The FeS cluster biogenesis domain-containing protein from Thermoactinomycetaceae poses a problem of mixed chemistry. At the site considered here, strands, loops and a helix bring nonpolar and charged side chains close together. A binder has to cover the former while leaving the latter either in water or with a suitable partner.

The target sequence is: MQVLISKEAEQAIQRKIPQESPAVLRLSATDDGCGCGATVLYEFNWDYPRPEDVQIPFYGFTLVYDPDSEVYFDPRVKIDYDPSRDSFTVHSDGQIYLMNIRL

The binder is a nanobody of 121 residues, which starts as: DVQLQESGGGSVQAGGSLTLSCTASGLDYKRSVMGWYRQAPGKERELIATINGLGATAYKDSVQGRFIITRDNTGDNTKSTVTLQMNRLKPEDTAVYYCNTLNYYTGEETWGQGTRVTVSS

Here is the predicted structure of the unmutated complex.
């Protein structure tokens, strides 16, 4: 999985880095556990690192995802930021995973 | 346009060492991730080592401790040379190795032509 981050999003993340903990930026996806073809729950937030995380280093922070989440994302994931709303969008060319997320 | 020049590769006995080199020109090195992929016969291409413009590295577990990726940004800030030192080579390291660049702002991706590495027992 490739992760693209706009310049505005990178700068916004750098300003929002927690002073202490948690220390990594997690992108995750889980099913709701019902097994009926139900909704995938997406998350984009600061978190603690885990041993099996895939790590993608950026300037001043590390983005992580667990291997099980990867199947729920398209191969190329984009992270954008709207400064007027102080919020992020996580998407691909084909779908939106998260919109209006504040860190 | 990013252009890649790969060099190195060849045949070596198990336990031996090889060095692959990749020079990228015309890139924004600060926003580029460079790395090495490999593809063994009949298998999918796999990412084995990456290095960003800050020098931060990541390795696939199968090569951790044996392969060393380094990056030198030179010239007018538009050239990077990435080197993969491959030590203690095993027959399962036999593959075509590809240099890759990705600009993570734009999604621009450039692939090398591929370099064959053969490790004989």
């Amino acid at each position: 999985m490739q992760v693209l981050i706009s310049k505005e999003a990178e700068q916004a993340i750098q300003r929002k880095i927690p002073q202490e903990s948690p220390a990594v930026l997690r992108l995750s996806a889980t099913d709701d556990g019902c097994g009926c073809g139900a909704t995938v729950l997406y998350e984009f937030n600061w978190d603690y690192p885990r041993p099996e995380d895939v790590q993608i280093p950026f300037y001043g922070f590390t983005l992580v995802y667990d291997p099980d989440s990867e199947v729920y994302f398209d191969p190329r994931v984009k992270i954008d930021y709207d400064p007027s709303r102080d919020s992020f969008t996580v998407h691909s060319d084909g779908q939106i995973y998260l919109m209006n997320i504040r860190l | 346009d990013v252009q890649l020049q790969e060099s190195g590769g060849g045949s070596v006995q198990a336990g031996g060492s090889l060095t692959l080199s990749c020079t990228a020109s015309g890139l924004d090195y600060k926003r580029s991730v460079m790395g090495w992929y490999r593809q063994a016969p009949g298998k999918e291409r796999e990412l084995i080592a990456t290095i960003n413009g800050l020098g931060a590295t990541a390795y696939k577990d199968s090569v951790q401790g044996r392969f060393i990726i380094t990056r030198d940004n030179t010239g007018d800030n538009t050239k990077s040379t990435v080197t993969l030192q491959m030590n203690r080579l095993k027959p399962e390291d036999t593959a075509v190795y590809y240099c890759n660049t990705l600009n993570y702002y734009t999604g621009e991706e450039t692939w090398g032509q591929g370099t064959r590495v053969t490790v004989s027992s």

All structures and effects on binding here are a model's predictions, plausible but not measured. Numbering is sequential along each chain and follows no antibody scheme.

At the start, the binder's CDR3 loop lies along the target's N-terminal segment. Binder L102 rests on target Q2 and L4. Binder Y104 pairs its backbone with that of target I5 and touches target E10 and F58, while binder Y105 lies against target S6, K7 and E10. Both tyrosines hydrogen-bond to E10, which also forms a salt bridge with R31 of CDR1. The binder's G107 backbone and E109 engage target R76, and E109 also bonds to target Q2. In CDR2, L54 and A56 meet target Y59 and P57, respectively. Each round applies swaps chosen by a script to the running best and is judged against it.

Round 1 makes A56V/Y105R, and the predicted result is, in short, far worse. Binder A56 had touched target P57, and Y105 had covered target S6, K7 and E10. The variant cannot be placed reliably on the target, so there are no new contacts to read, and this round alone cannot divide the blame.

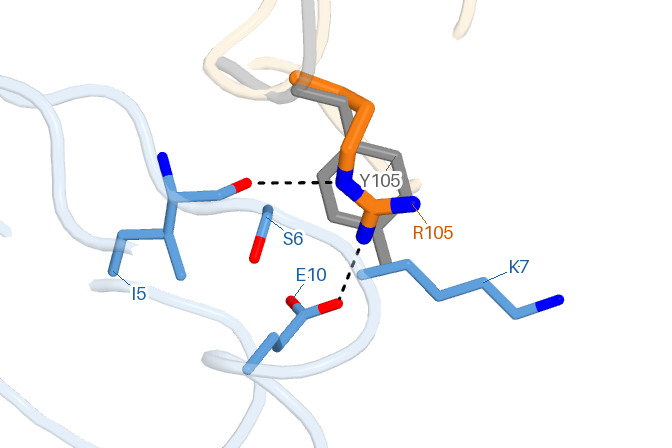
Binder Y105R, with the old side chain in gray, the new one in orange, and target I5, S6, K7 and E10 in blue. Each close-up shows one of several predicted models, with close polar atoms joined by dashes; the text follows the consensus of the predictions, so the two can differ.

Round 2 tests Y105R alone, and the prediction is that this variant binds far worse. Again no dependable arrangement emerges, so this swap suffices to upset the complex. Arginine could in principle pair with target E10, but a complementary charge apparently does not replace the tyrosine's flat ring and hydrogen bond.

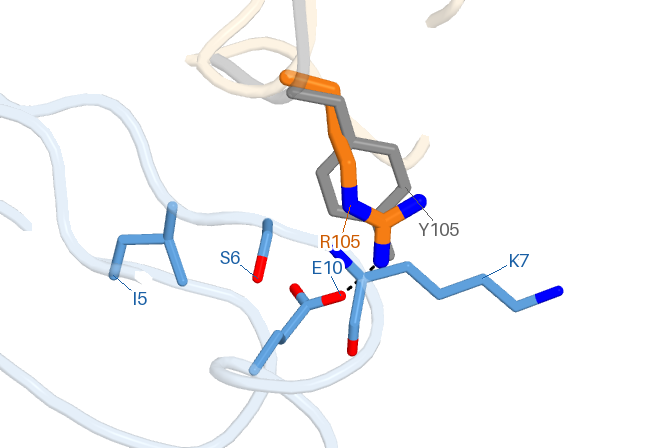
Binder Y105R beside target I5, S6, K7 and E10.

Round 3 sets A56V/L102F against the target: favorable, as modelled. Binder V56 still meets target P57, and F102 lies on target Q2 and L4 as the leucine did. Larger nonpolar side chains may cover the same surfaces more fully, although neither swap can be credited separately. Both pass into the running best.

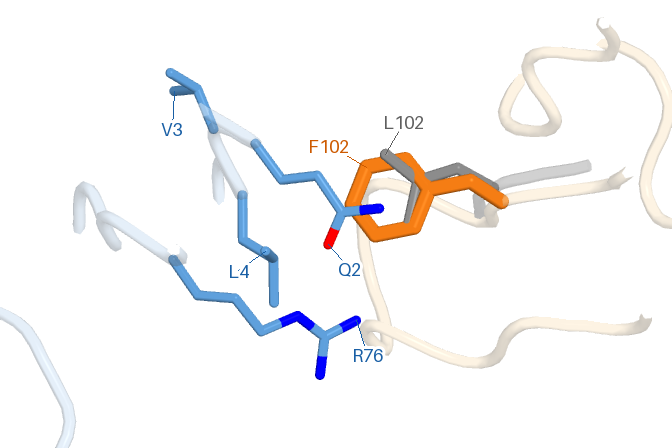
Binder L102F with target Q2, V3, L4 and R76.

With Y105R on this new background in round 4, the predicted association deteriorates sharply. The tyrosine's contacts with target S6, K7 and E10 give way to an uncertain placement of the whole binder. The swaps just adopted do not compensate.

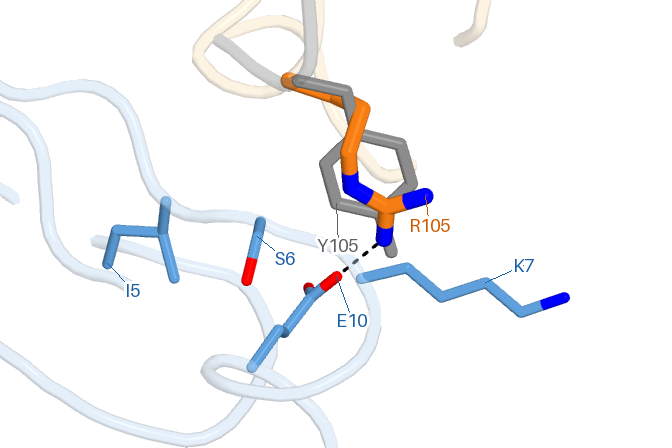
Binder Y105R and nearby target residues I5, S6, K7 and E10.

Round 5 brings Y104L, best summed up as much worse in the prediction. Binder Y104 had linked three parts of the target, the I5 backbone, E10 and F58, and with leucine no credible complex is found. Leucine is nonpolar but has neither an aromatic face for F58 nor a donor for E10, and either loss could matter.

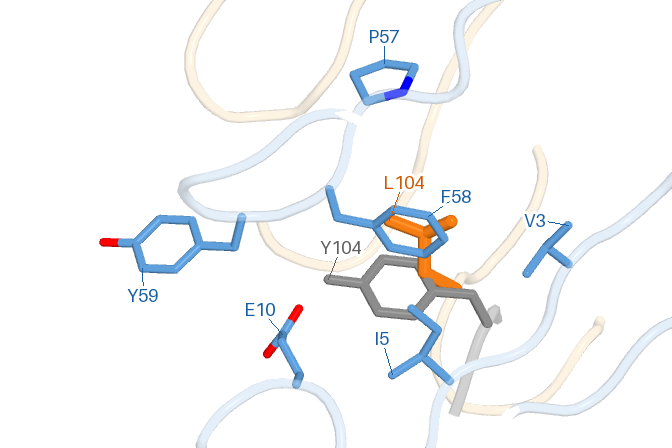
Binder Y104L among target V3, I5, E10, P57, F58 and Y59.

As for the Y104V variant of round 6, it is expected to bind far worse. Its position on the target is likewise unresolved. Valine generally suits strand-like backbone pairing such as that with target I5, so the result suggests that this position depends on its side chain as well.

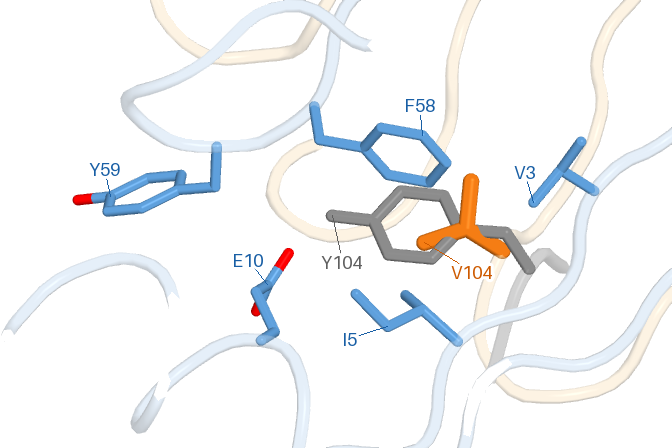
Binder Y104V among target V3, I5, E10, F58 and Y59.

Round 7 presents V33L to the target: a favorable prediction. In CDR1, V33 had no lasting contact, and the longer leucine only grazes target I56, P57 and F58. The clearer changes lie in CDR2, where binder T50 now meets target P57, binder N52 hydrogen-bonds to the target's F58 backbone, and binder A58 reaches target Q55. Leucine may therefore act indirectly, by helping the neighbouring loop to settle. V33L joins the running best.

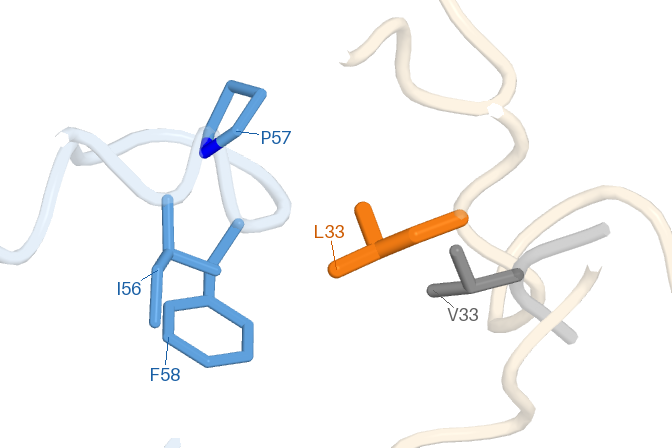
Binder V33L with target I56, P57 and F58.

With Y105R in round 8, the modelled association falls off steeply. This time the contacts can be read. The arginine forms a salt bridge with target E10, bonds to the target's I5 backbone and lies along its S6 and K7, while binder L33 gains contact with target P57. What disappears is the ring's packing against E10. An exposed salt bridge competes with water and restrains a flexible side chain, which may make it a poor exchange.

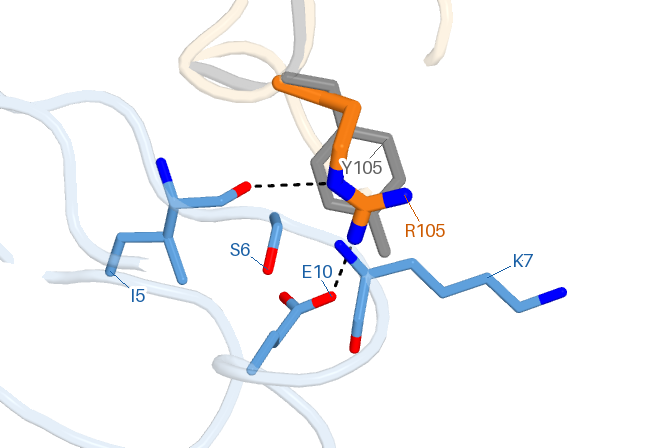
Binder Y105R shown against target I5, S6, K7 and E10.

Round 9 makes R31Y, and in a word the forecast is worse. Binder R31 had lain against target E10 and paired with its charge, whereas the tyrosine merely brushes target Y59. Binder Y104 also loses a hydrogen bond that it has by now acquired to the Y59 backbone. The arginine plausibly both balances E10 and helps organize its surroundings.

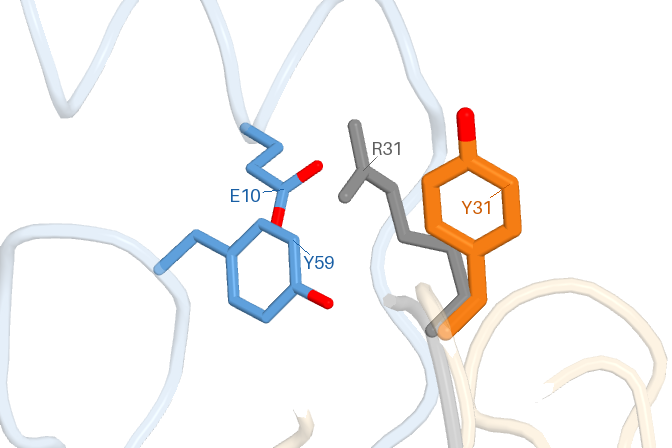
Binder R31Y with target E10 and Y59.

The T50L/Y104L variant of round 10 is computed to bind far worse. Binder T50 had touched target P57, and Y104 had engaged target I5, E10, F58 and Y59, but no trustworthy geometry remains. Y104L, already damaging alone, is the likelier cause, and little can be concluded about T50L.

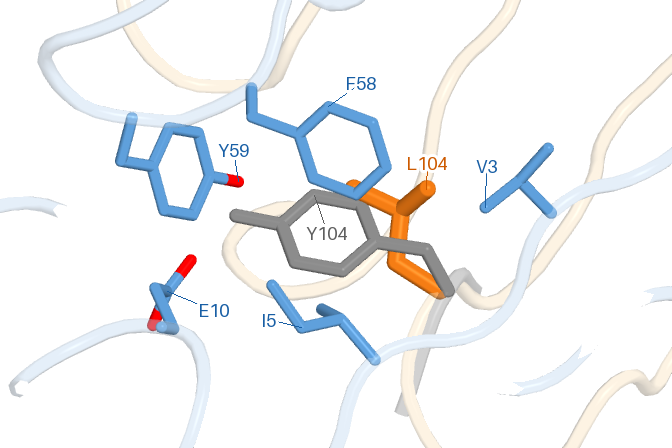
Binder Y104L near target V3, I5, E10, F58 and Y59.

Round 11 sets Y104W against the target: strongly unfavorable, by prediction. Tryptophan keeps the bonds to target I5 and E10 and the contact with target F58. It no longer packs against E10, however, and it touches target Y59 without bonding to its backbone. Binder R31 loses its salt bridge to E10, and new contacts from binder K30 and L33 to target Y59 and P57 do not make up the difference. The larger ring seems to disturb a polar network that tyrosine fits.

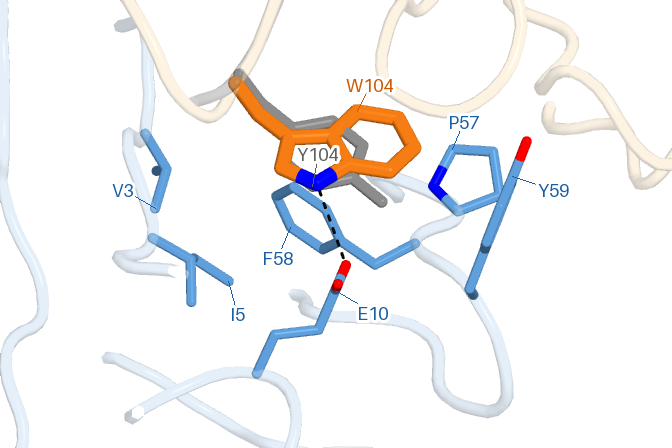
Binder Y104W among target V3, I5, E10, P57, F58 and Y59.

With T57I in round 12, association is predicted to weaken. Neither threonine nor isoleucine at this CDR2 position keeps any contact with the target, so the contacts do not explain the result.

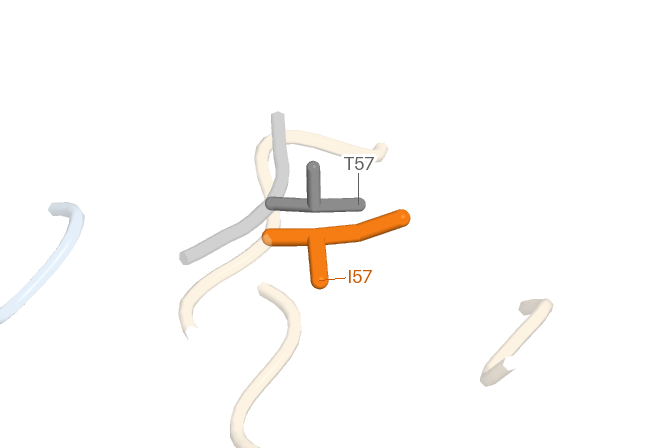
Binder T57I, with no target residue close enough to be drawn.

Round 13 combines L54I/F102W, for which the computed verdict is simply worse. Binder I54 still touches target Y59. Binder F102 had by now spanned target Q2, V3 and L4, and tryptophan gives up L4. A poorer fit of the bulkier ring is one explanation, though the altered branching at binder position 54 could also contribute.

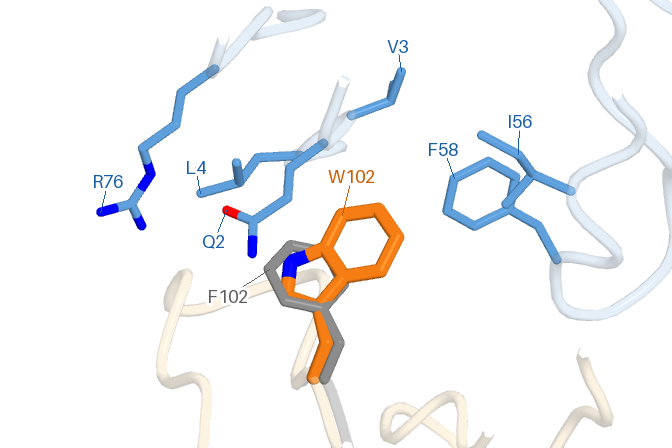
Binder F102W with target Q2, V3, L4, I56, F58 and R76.

In round 14, the L33Y/Y104R variant is expected to bind much worse. It has no reliable placement to compare with the light touch of binder L33 on target I56, P57 and F58, or with the network around binder Y104. Losing that tyrosine fits the earlier setbacks, but added bulk at position 33 may share the blame.

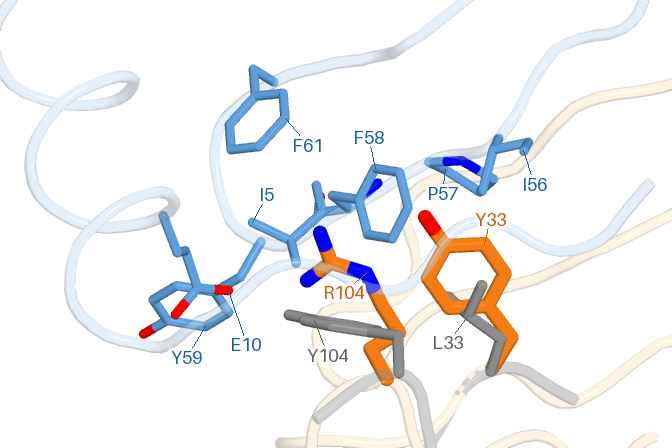
Binder L33Y/Y104R laid onto the earlier design's pose, with target I5, E10, I56, P57, F58, Y59 and F61.

Round 15 offers R31N/V56F to the target: highly unfavorable in the model. The binder's position again becomes uncertain. Asparagine cannot reproduce the salt bridge from binder R31 to target E10, and phenylalanine may crowd target P57 where valine had fitted. The two effects cannot be separated.

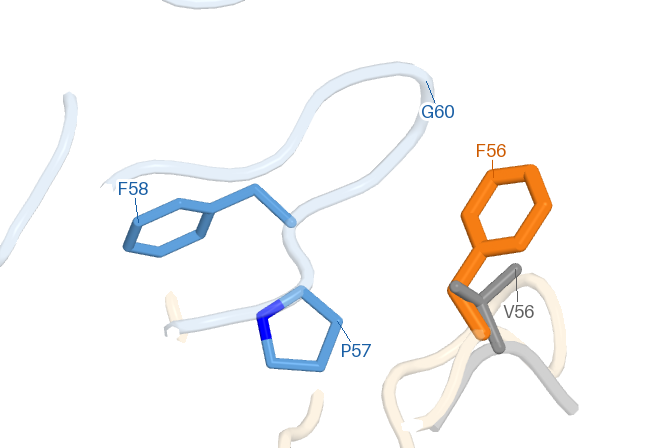
Binder V56F laid onto the earlier design's pose, with target P57, F58 and G60.

With T50V in round 16, the predicted association improves. Both side chains at this CDR2 position lie against target P57, and they have nearly the same shape. Valine replaces a hydroxyl with a methyl group, which probably suits the proline's hydrocarbon ring and costs less to remove from water. T50V enters the running best.

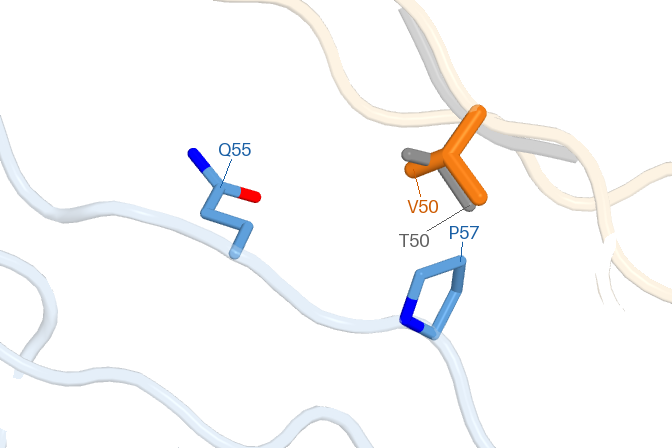
Binder T50V with target Q55 and P57.

Round 17 returns to Y105R, and the one-word prediction is worse. The arginine touches target K7 and forms a salt bridge with target E10, but lacks the tyrosine's packing against the target's S6 and E10. The penalty is milder than before, perhaps because the rest of the interface now fits better.

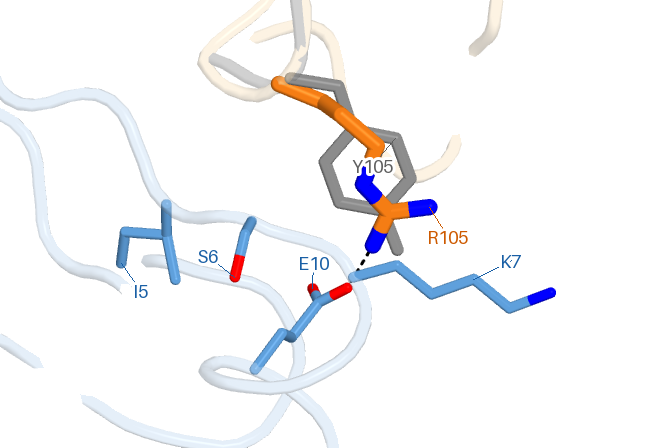
Binder Y105R alongside target I5, S6, K7 and E10.

The E108D variant of round 18 is predicted to bind about the same. Neither acid at this CDR3 position makes a persistent contact with the target, so shortening the side chain while keeping its charge presumably changes little. The swap is not carried forward.

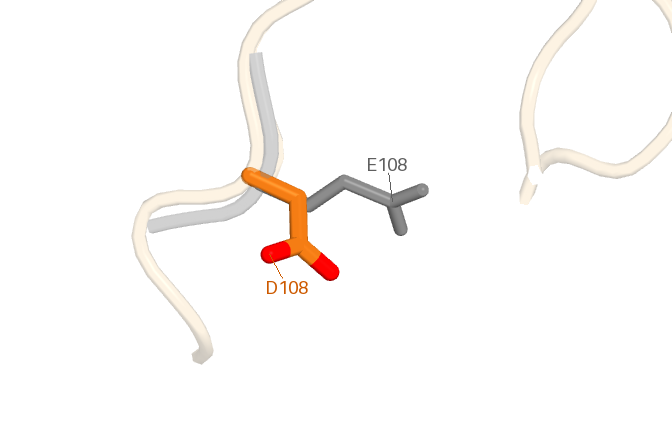
Binder E108D, with no target residue near enough to be shown.

The best design overall carries V33L/T50V/A56V/L102F. It is predicted to bind far better than the starting nanobody, although confidence in its modelled interface is only moderate.

Its sequence is: DVQLQESGGGSVQAGGSLTLSCTASGLDYKRSLMGWYRQAPGKERELIAVINGLGVTAYKDSVQGRFIITRDNTGDNTKSTVTLQMNRLKPEDTAVYYCNTFNYYTGEETWGQGTRVTVSS

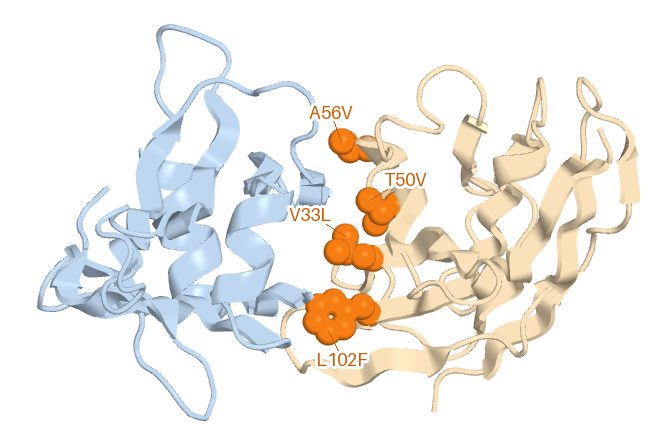
The whole final complex, with the target in pale blue, the binder in pale orange and the side chains that differ from the start as orange spheres.

The predictions favor a binder that surrounds target E10 with a specific polar arrangement: arginine at binder position 31 for the salt bridge, and tyrosines at 104 and 105 for packing combined with hydrogen bonding. Binder Y104 also ties in the target's I5 backbone, F58 and Y59. On either side, the preference is for nonpolar side chains of moderate size. Target P57 is met by binder valines at 50 and 56, with leucine nearby at 33, while binder N52 bonds to the adjacent target backbone and binder L54 covers target Y59. Phenylalanine at binder position 102 spans target Q2 to L4, though its benefit appears only jointly with V56.

The same predictions argue against replacing binder Y104 with either an aliphatic side chain or tryptophan, trading binder Y105 for arginine, giving up the charge of binder R31, or placing isoleucine at binder position 57. Bulkier rings at binder positions 33, 56 and 102 are suspect too, though they are tested only in combination. On this surface, the modelled gains come from modest nonpolar adjustments that leave the partners of target E10 in place.